# Mutating a minibinder against a Sphingomonadales ribbon-helix-helix protein

The target was a ribbon-helix-helix domain-containing protein from Sphingomonadales, and the binder was a 70-residue minibinder.

Target sequence: MPPAYRPPVKRSVTIAGHPTSISLEPMFWDALEAEAARQALPVNALVARIDVERMEADDPPNLTSAIRQWLWRSRPGQIAP

Starting binder: SNEELFEILYTEFLTYFTALMGGRLTPAVIKVAYQYARRYQRRILRKMQGGDDDDDDDDFDDDDEEEEDD

Predicted starting complex, target first:
Amino acid sequence: MPPAYRPPVKRSVTIAGHPTSISLEPMFWDALEAEAARQALPVNALVARIDVERMEADDPPNLTSAIRQWLWRSRPGQIAP
Amino acid sequence: SNEELFEILYTEFLTYFTALMGGRLTPAVIKVAYQYARRYQRRILRKMQGGDDDDDDDDFDDDDEEEEDD
């Protein structure tokens, strides 16, 4: 069983043919992959959508913060949208 | 040339993000495409001027902090 706390893992994600490095803890990578599969999207497409959505805010968080917040709000058993 | 590079990059990113969002051209799509185009334009120009070619592809940062571990 993996440790309860794990460091971020950096992975390359391709956006419009260009590599982008993203660092997320393994639990968030797992959640992101699961949600992408549920939506029938590649992980990079879901990341790109979150990137667009964070830009709607007045003071957008960086991409990894936006991904974590998005995943938190998307969890079953949280307050529904 | 520099503005031509930007326009090429911007068109690529704009096309990608617009299609991703269902074909809708929103202000958020425009902002993201612009940011990616500027970041990649600066990366390419830096390399042309003999700058480092090993450290610049991580400038599209997440929130990783400086590390202090040994």

The site on the target combined a strand-and-loop patch around Ile15, Ala16 and His18 with a helical face running from Asn44 to Glu56. The binder laid two helices across these surfaces, while its acidic tail reached target Lys10, Asn62 and Thr64. All structures and changes in binding described here were predicted, and none was measured.

## Round 1

Mutating binder Leu20 to Phe and Phe60 to Leu gave a variant that scored below the start, which remained the working design. On the first helix, Phe20 met the same target residues as leucine had (Ala45, Ala48 and Arg49), but binder Tyr16 lost target Ile15. The ring may have been too bulky there. Tail position 60 only grazed the target with either side chain.

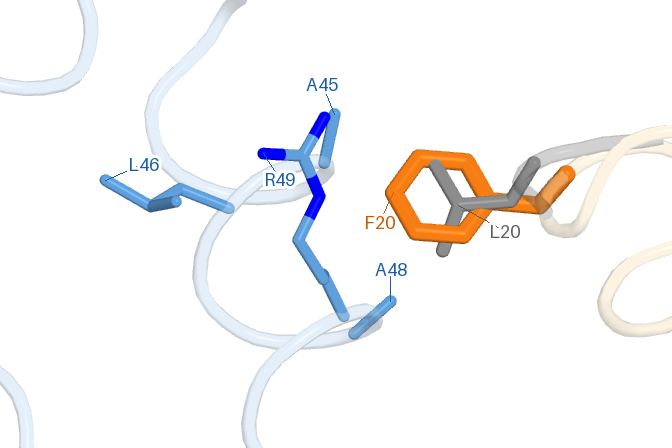
Leu20 to Phe beside target Ala45, Ala48 and Arg49, with the old side chain gray, the new one orange and target residues blue. Each close-up shows one of several predicted models, with close polar atoms joined by dashes; a bond that most other predictions lack is treated as absent in the text.

## Round 2

Tyr16 to Met, Ala28 to Leu and Asp63 to Asn came out far behind in the prediction and were dropped. The binder could not be placed reliably. Ala28, on the second helix, had sat against target Val52, Met55 and Glu56, where leucine may not have fitted. Removing the Tyr16 ring from target Ile15, Ala16 and Ala48 was an equally plausible cause.

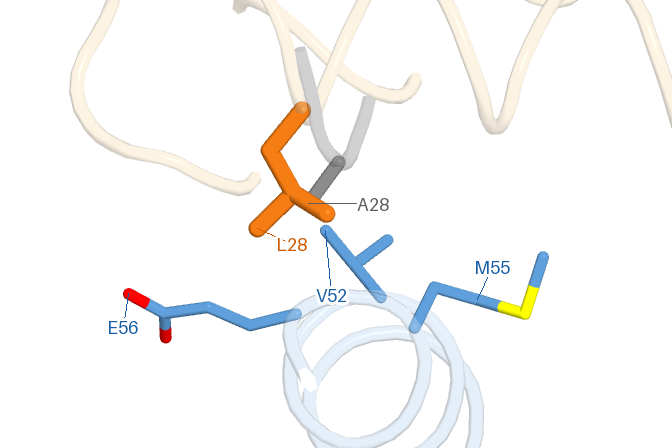
Ala28 to Leu with target Val52, Met55 and Glu56.

## Round 3

With Phe17 to Leu, Ala28 to Ser and Tyr40 to Arg, the variant scored about level with the working design and was not kept. Leu17 only brushed target Ala48 and Val52, which phenylalanine had covered, and Ser28 lost Glu56. Arg40 hydrogen-bonded to target His18 instead of the Pro19 backbone. New packing of binder Phe60 against target Ile15 and Ile22 may have offset the losses.

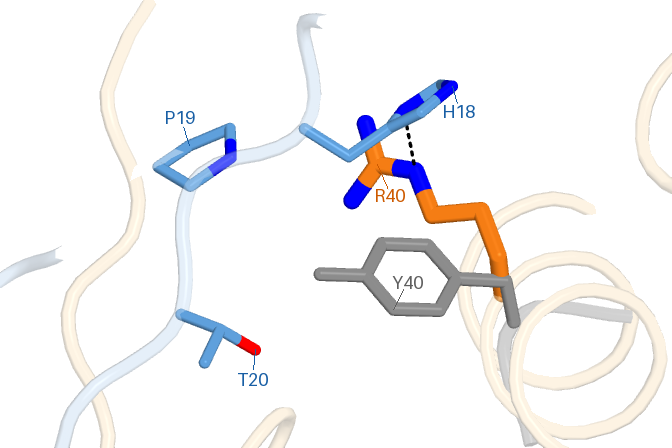
Tyr40 to Arg near target His18, Pro19 and Thr20.

## Round 4

Phe17 to Ser, Lys31 to Gln and Phe60 to Tyr scored below the working design. Small, polar Ser17 kept none of the ring's packing against target Ile15, Ala48 and Val52, the likeliest cost. Gln31 settled against target Met55, and Tyr60 stayed peripheral.

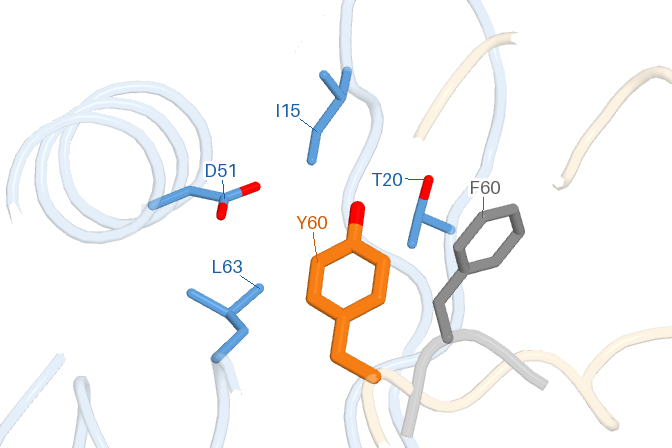
Phe60 to Tyr with target Ile15, Thr20, Asp51 and Leu63, the old binder overlaid on the new pose.

## Round 5

Phe13 to Thr, Val32 to Phe and Tyr40 to Ser fell far behind in the prediction. No dependable complex emerged. The mutations removed two rings that had rested on the target's His18 patch and put a large one where valine had fitted against target Asp51, Val52 and Met55. Lost packing and crowding could both have contributed.

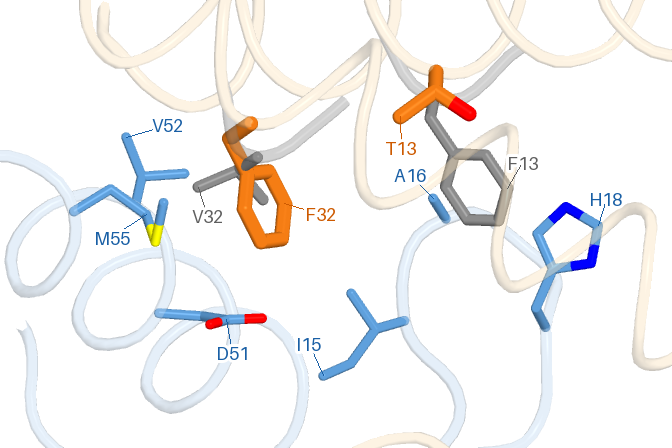
Val32 to Phe and Phe13 to Thr with target Ile15, Ala16, His18, Asp51, Val52 and Met55.

## Round 6

The combination of Phe13 to Met, Val32 to His and Phe60 to Leu scored far below the working design. Again the binder had no trustworthy placement. As in round 5, position 13 lost its ring while position 32 gained one, suggesting that at least one of those changes was poorly tolerated.

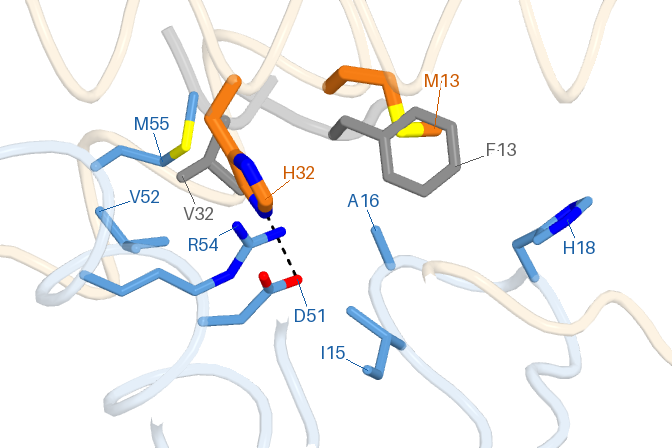
Val32 to His and Phe13 to Met with target Ile15, His18, Asp51, Val52 and Met55.

## Round 7

Glu12 to Gln, Leu25 to Val and Gln35 to Arg left the prediction essentially unchanged and were not adopted. Gln12 kept the hydrogen bond to target His18, which apparently needed no charge, and loop position 25 stayed off the target. Arg35 still lay against target Met55 but brought positive charge near Arg54, perhaps offsetting new tail hydrogen bonds to target Ser23 and Thr64.

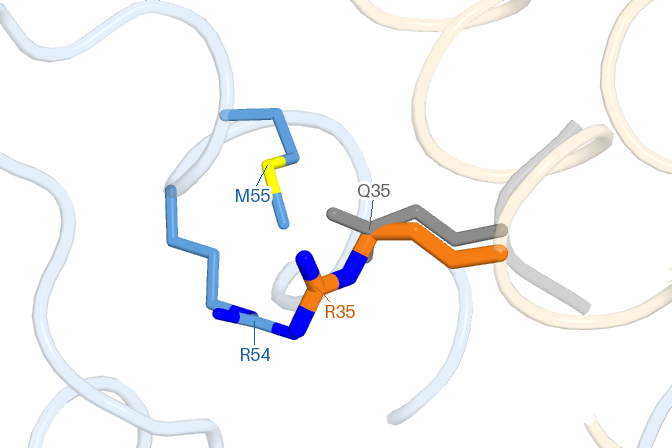
Gln35 to Arg beside target Arg54 and Met55.

## Round 8

Glu12 to Asp with Asp62 to Ile scored about even with the working design, which was retained. The shorter Asp12 lost the hydrogen bond to target His18, and Ile62 exchanged a backbone hydrogen bond to target Asn62 for packing against Thr64. Neither bond seemed essential.

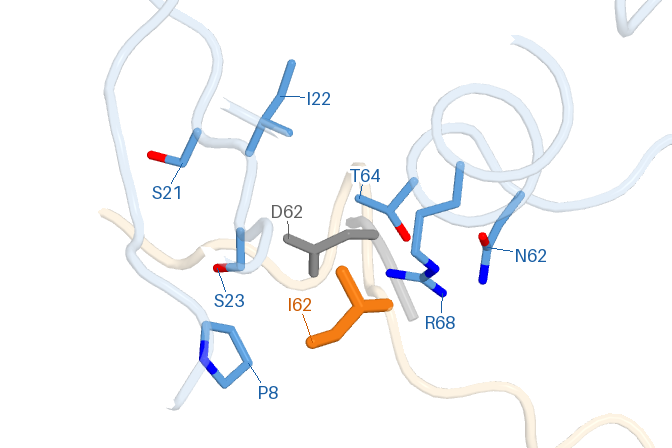
Asp62 to Ile among target Ser21, Ile22, Ser23, Asn62, Thr64 and Arg68.

## Round 9

Val29 to Ile, Asp61 to Glu and Asp62 to Glu came out neither ahead nor behind and were set aside. The longer Ile29 and Glu61 reached target Val52 and Thr64, respectively. Meanwhile, Glu62 lost the backbone bond to target Asn62 and binder Tyr16 slipped off Ile15, so gains and losses may have cancelled.

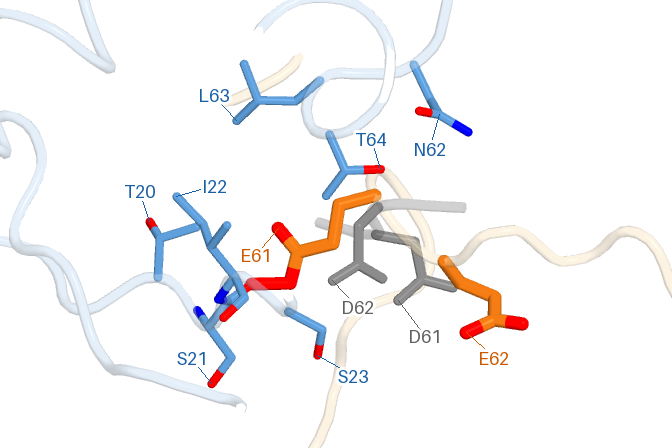
Asp61 to Glu and Asp62 to Glu near target Ser21, Asn62, Leu63 and Thr64.

## Round 10

After Val32 to Ile and Asp58 to Gln, the variant scored much like the working design, which was still the starting sequence. Ile32 fitted its extra carbon against the same target residues, Asp51, Val52 and Met55. Neutral Gln58 gave up the salt bridge to target Lys10, suggesting that this tail interaction mattered little.

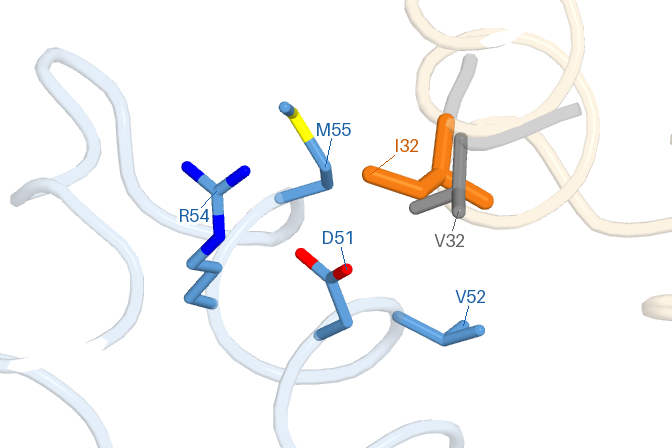
Val32 to Ile with target Asp51, Val52, Arg54 and Met55.

## Round 11

Phe13 to Tyr, Leu20 to Ile and Glu66 to Asp came out ahead in the prediction, and this variant became the working design. Tyr13 kept a ring against target Ile15, Ala16 and His18, and Ile20 still covered Ala45, Ala48 and Arg49. Position 66 remained free of the target, and binder Tyr40 lost its bond to the target Pro19 backbone. These contacts did not explain the gain.

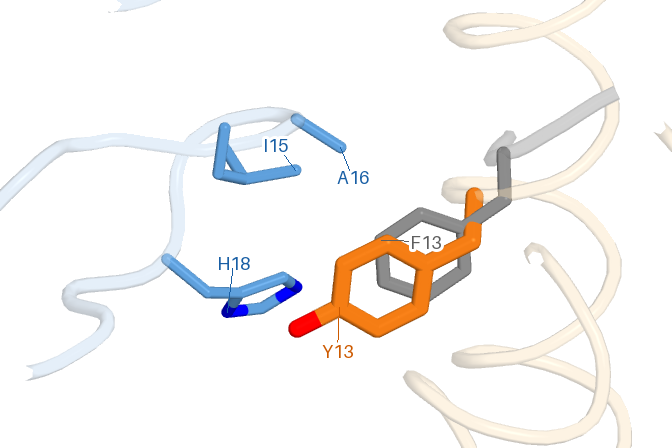
Phe13 to Tyr beside target Ile15, Ala16 and His18.

## Round 12

Tyr13 to Ala, Phe17 to Met and Asp59 to Glu scored below the new working design. Ala13 scarcely reached target Ala16, Met17 held only Ala48, and Glu59 made no lasting contact. Binder Glu12 also lost target His18. Stripping both rings from around target Ile15 probably thinned the hydrophobic core of the interface.

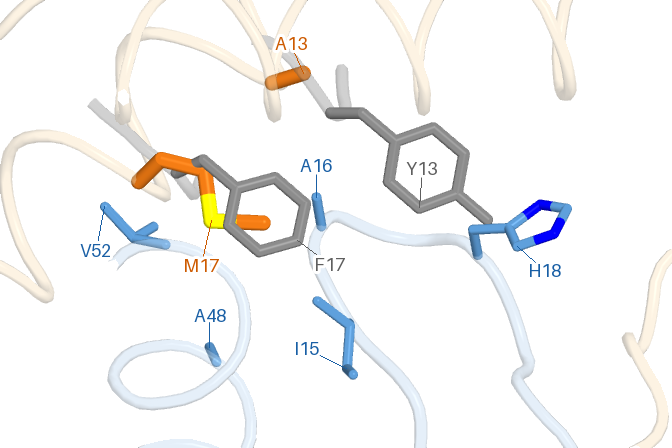
Phe17 to Met and Tyr13 to Ala with target Ile15, Ala16, His18, Ala48 and Val52.

## Round 13

Mutating Tyr16 to Pro, Asp56 to Gly and Asp59 to Ser put the variant behind in the prediction. Pro16 kept target Ala16 but lost Ile15 and Ala48, and both tail positions lost their faint contacts. The binder shifted, taking Tyr13 off target Ile15 and Phe17 off Ala48. Proline lacks a backbone amide hydrogen and may have distorted the first helix.

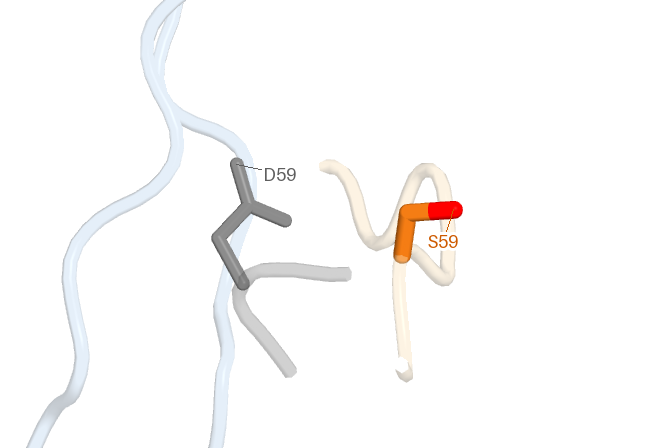
Asp59 to Ser, the old binder overlaid on the new pose, with no target residue near enough to draw.

## Round 14

Ile20 to Arg and Asp59 to Tyr scored below the working design. Arg20 stayed against target Ala45 and Ala48 but lost Arg49, plausibly because a positive side chain suited neither the nonpolar alanines nor another arginine. Tyr59 merely skimmed target Ser21.

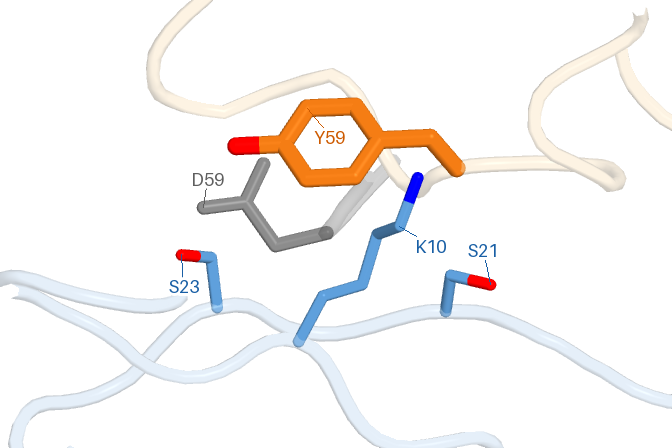
Asp59 to Tyr near target Lys10, Ser21 and Ser23, the old binder overlaid on the new pose.

## Round 15

Glu7 to Arg with Ile20 to Leu scored on a par with the working design, so Glu7 and Ile20 stayed. Position 7 lay outside the interface, and leucine covered target Ala45, Ala48 and Arg49 as isoleucine had. Their apparent equivalence hinted that Tyr13 lay behind the gain in round 11, although it was never tested alone.

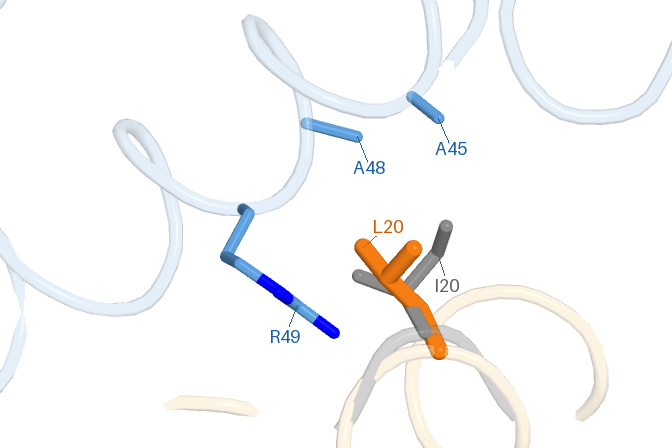
Ile20 to Leu with target Ala45, Ala48 and Arg49.

## Round 16

Ile20 to Phe and Val32 to Ile came out behind in the prediction. Phe20 lost target Ala45, Ile32 lost Val52, and binder Met21 came away from Arg49. Because Ile32 had been tolerated in round 10 and Phe20 had also featured in the setback of round 1, the ring was the likelier cause.

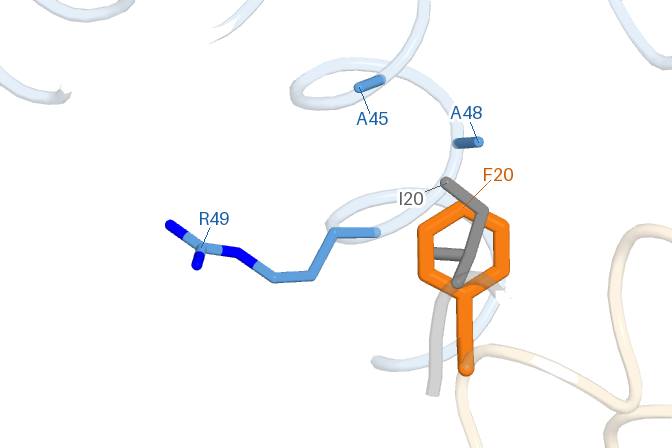
Ile20 to Phe beside target Ala45, Ala48 and Arg49.

## Round 17

Val32 to Thr and Tyr36 to Arg scored above the working design, and both were carried forward. Threonine, shaped much like valine, kept the packing against target Asp51, Val52 and Met55. Tyr36 had touched target Ile15 and hydrogen-bonded to Asp51, whereas Arg36 formed a salt bridge with Asp51, despite the nearby positive charge of Arg54.

Binder Ile20 gained a backbone hydrogen bond to target Arg49, Lys31 bonded to the Met55 backbone, and Gln35 packed against Met55. The charge pairing was a plausible source of the gain, but the two mutations were not separated.

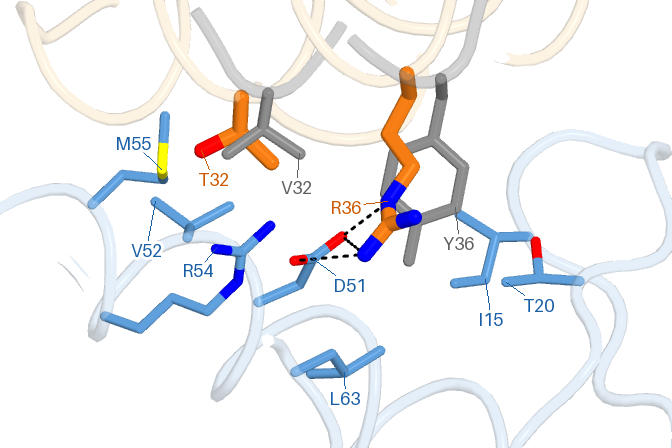
Tyr36 to Arg and Val32 to Thr with target Ile15, Asp51, Val52, Arg54 and Met55.

## Round 18

Ile20 to Thr, Arg43 to Pro and Asp57 to Ser landed far behind the updated working design in the prediction. The smaller, more polar Thr20 lost target Ala45 and the backbone bond to Arg49, while Ser57 let go of target Thr20. Arg43 had hardly touched the target, but proline there may have disrupted the second helix.

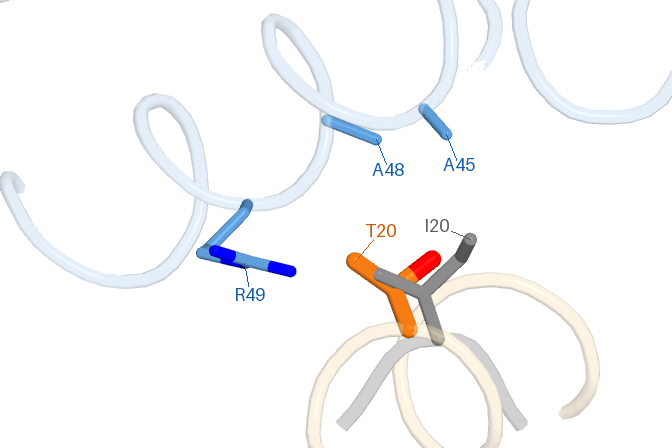
Ile20 to Thr with target Ala45, Ala48 and Arg49.

## Round 19

Tyr13 to Trp together with Asp64 to Lys scored far below the working design. Trp13 still met target Ile15, Ala16 and His18, and position 64 had no stable contact before or after, so the contacts left the drop unexplained. An oversized ring or the charge reversal in the tail could have been responsible.

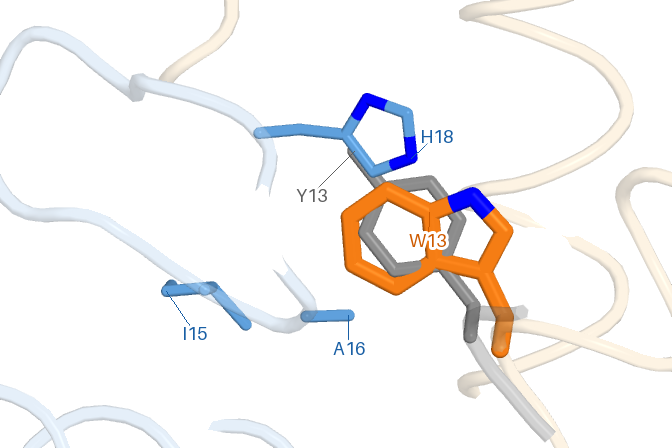
Tyr13 to Trp beside target Ile15, Ala16 and His18.

## The final design

The best design came from round 17 and scored far above the start. It carried Phe13 to Tyr, Leu20 to Ile, Val32 to Thr, Tyr36 to Arg and Glu66 to Asp, and its interface was predicted with confidence.

Final binder: SNEELFEILYTEYLTYFTAIMGGRLTPAVIKTAYQRARRYQRRILRKMQGGDDDDDDDDFDDDDEDEEDD

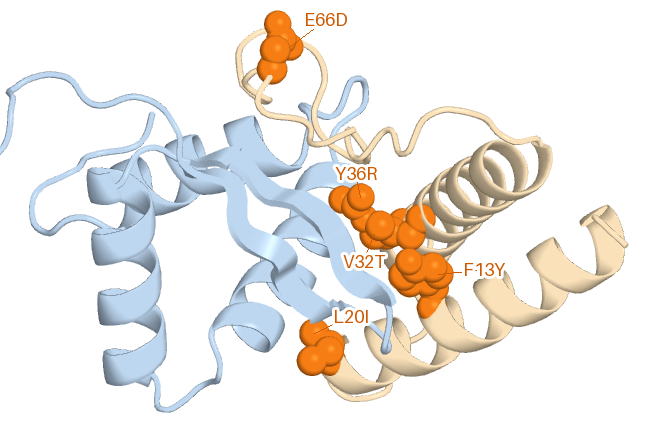
The whole final complex, with the target pale blue, the binder pale orange and side chains that differ from the start as orange spheres.

## What this target wants from a binder

On the binder's first helix, the predictions favored aromatic residues at positions 13, 16 and 17 (tyrosine, tyrosine and phenylalanine), together covering target Ile15, Ala16, His18, Ala48 and Val52. At position 20 they favored isoleucine or leucine against target Ala45, Ala48 and Arg49.

On the second helix, they favored a small residue at 28 and a beta-branched one at 32, facing target Val52 and Met55. The best combination paired Thr32 with Arg36, whose charge complemented target Asp51. Individual polar contacts from binder positions 12, 58 and 62 appeared dispensable.

The predictions argued against phenylalanine or polar residues at 20, leucine at 28, rings at 32, proline in either helix, and tryptophan at 13. Removing the first helix's interface rings also generally fared poorly, although one variant with Leu17 held level. Every round combined mutations, so each of these preferences remains an inference.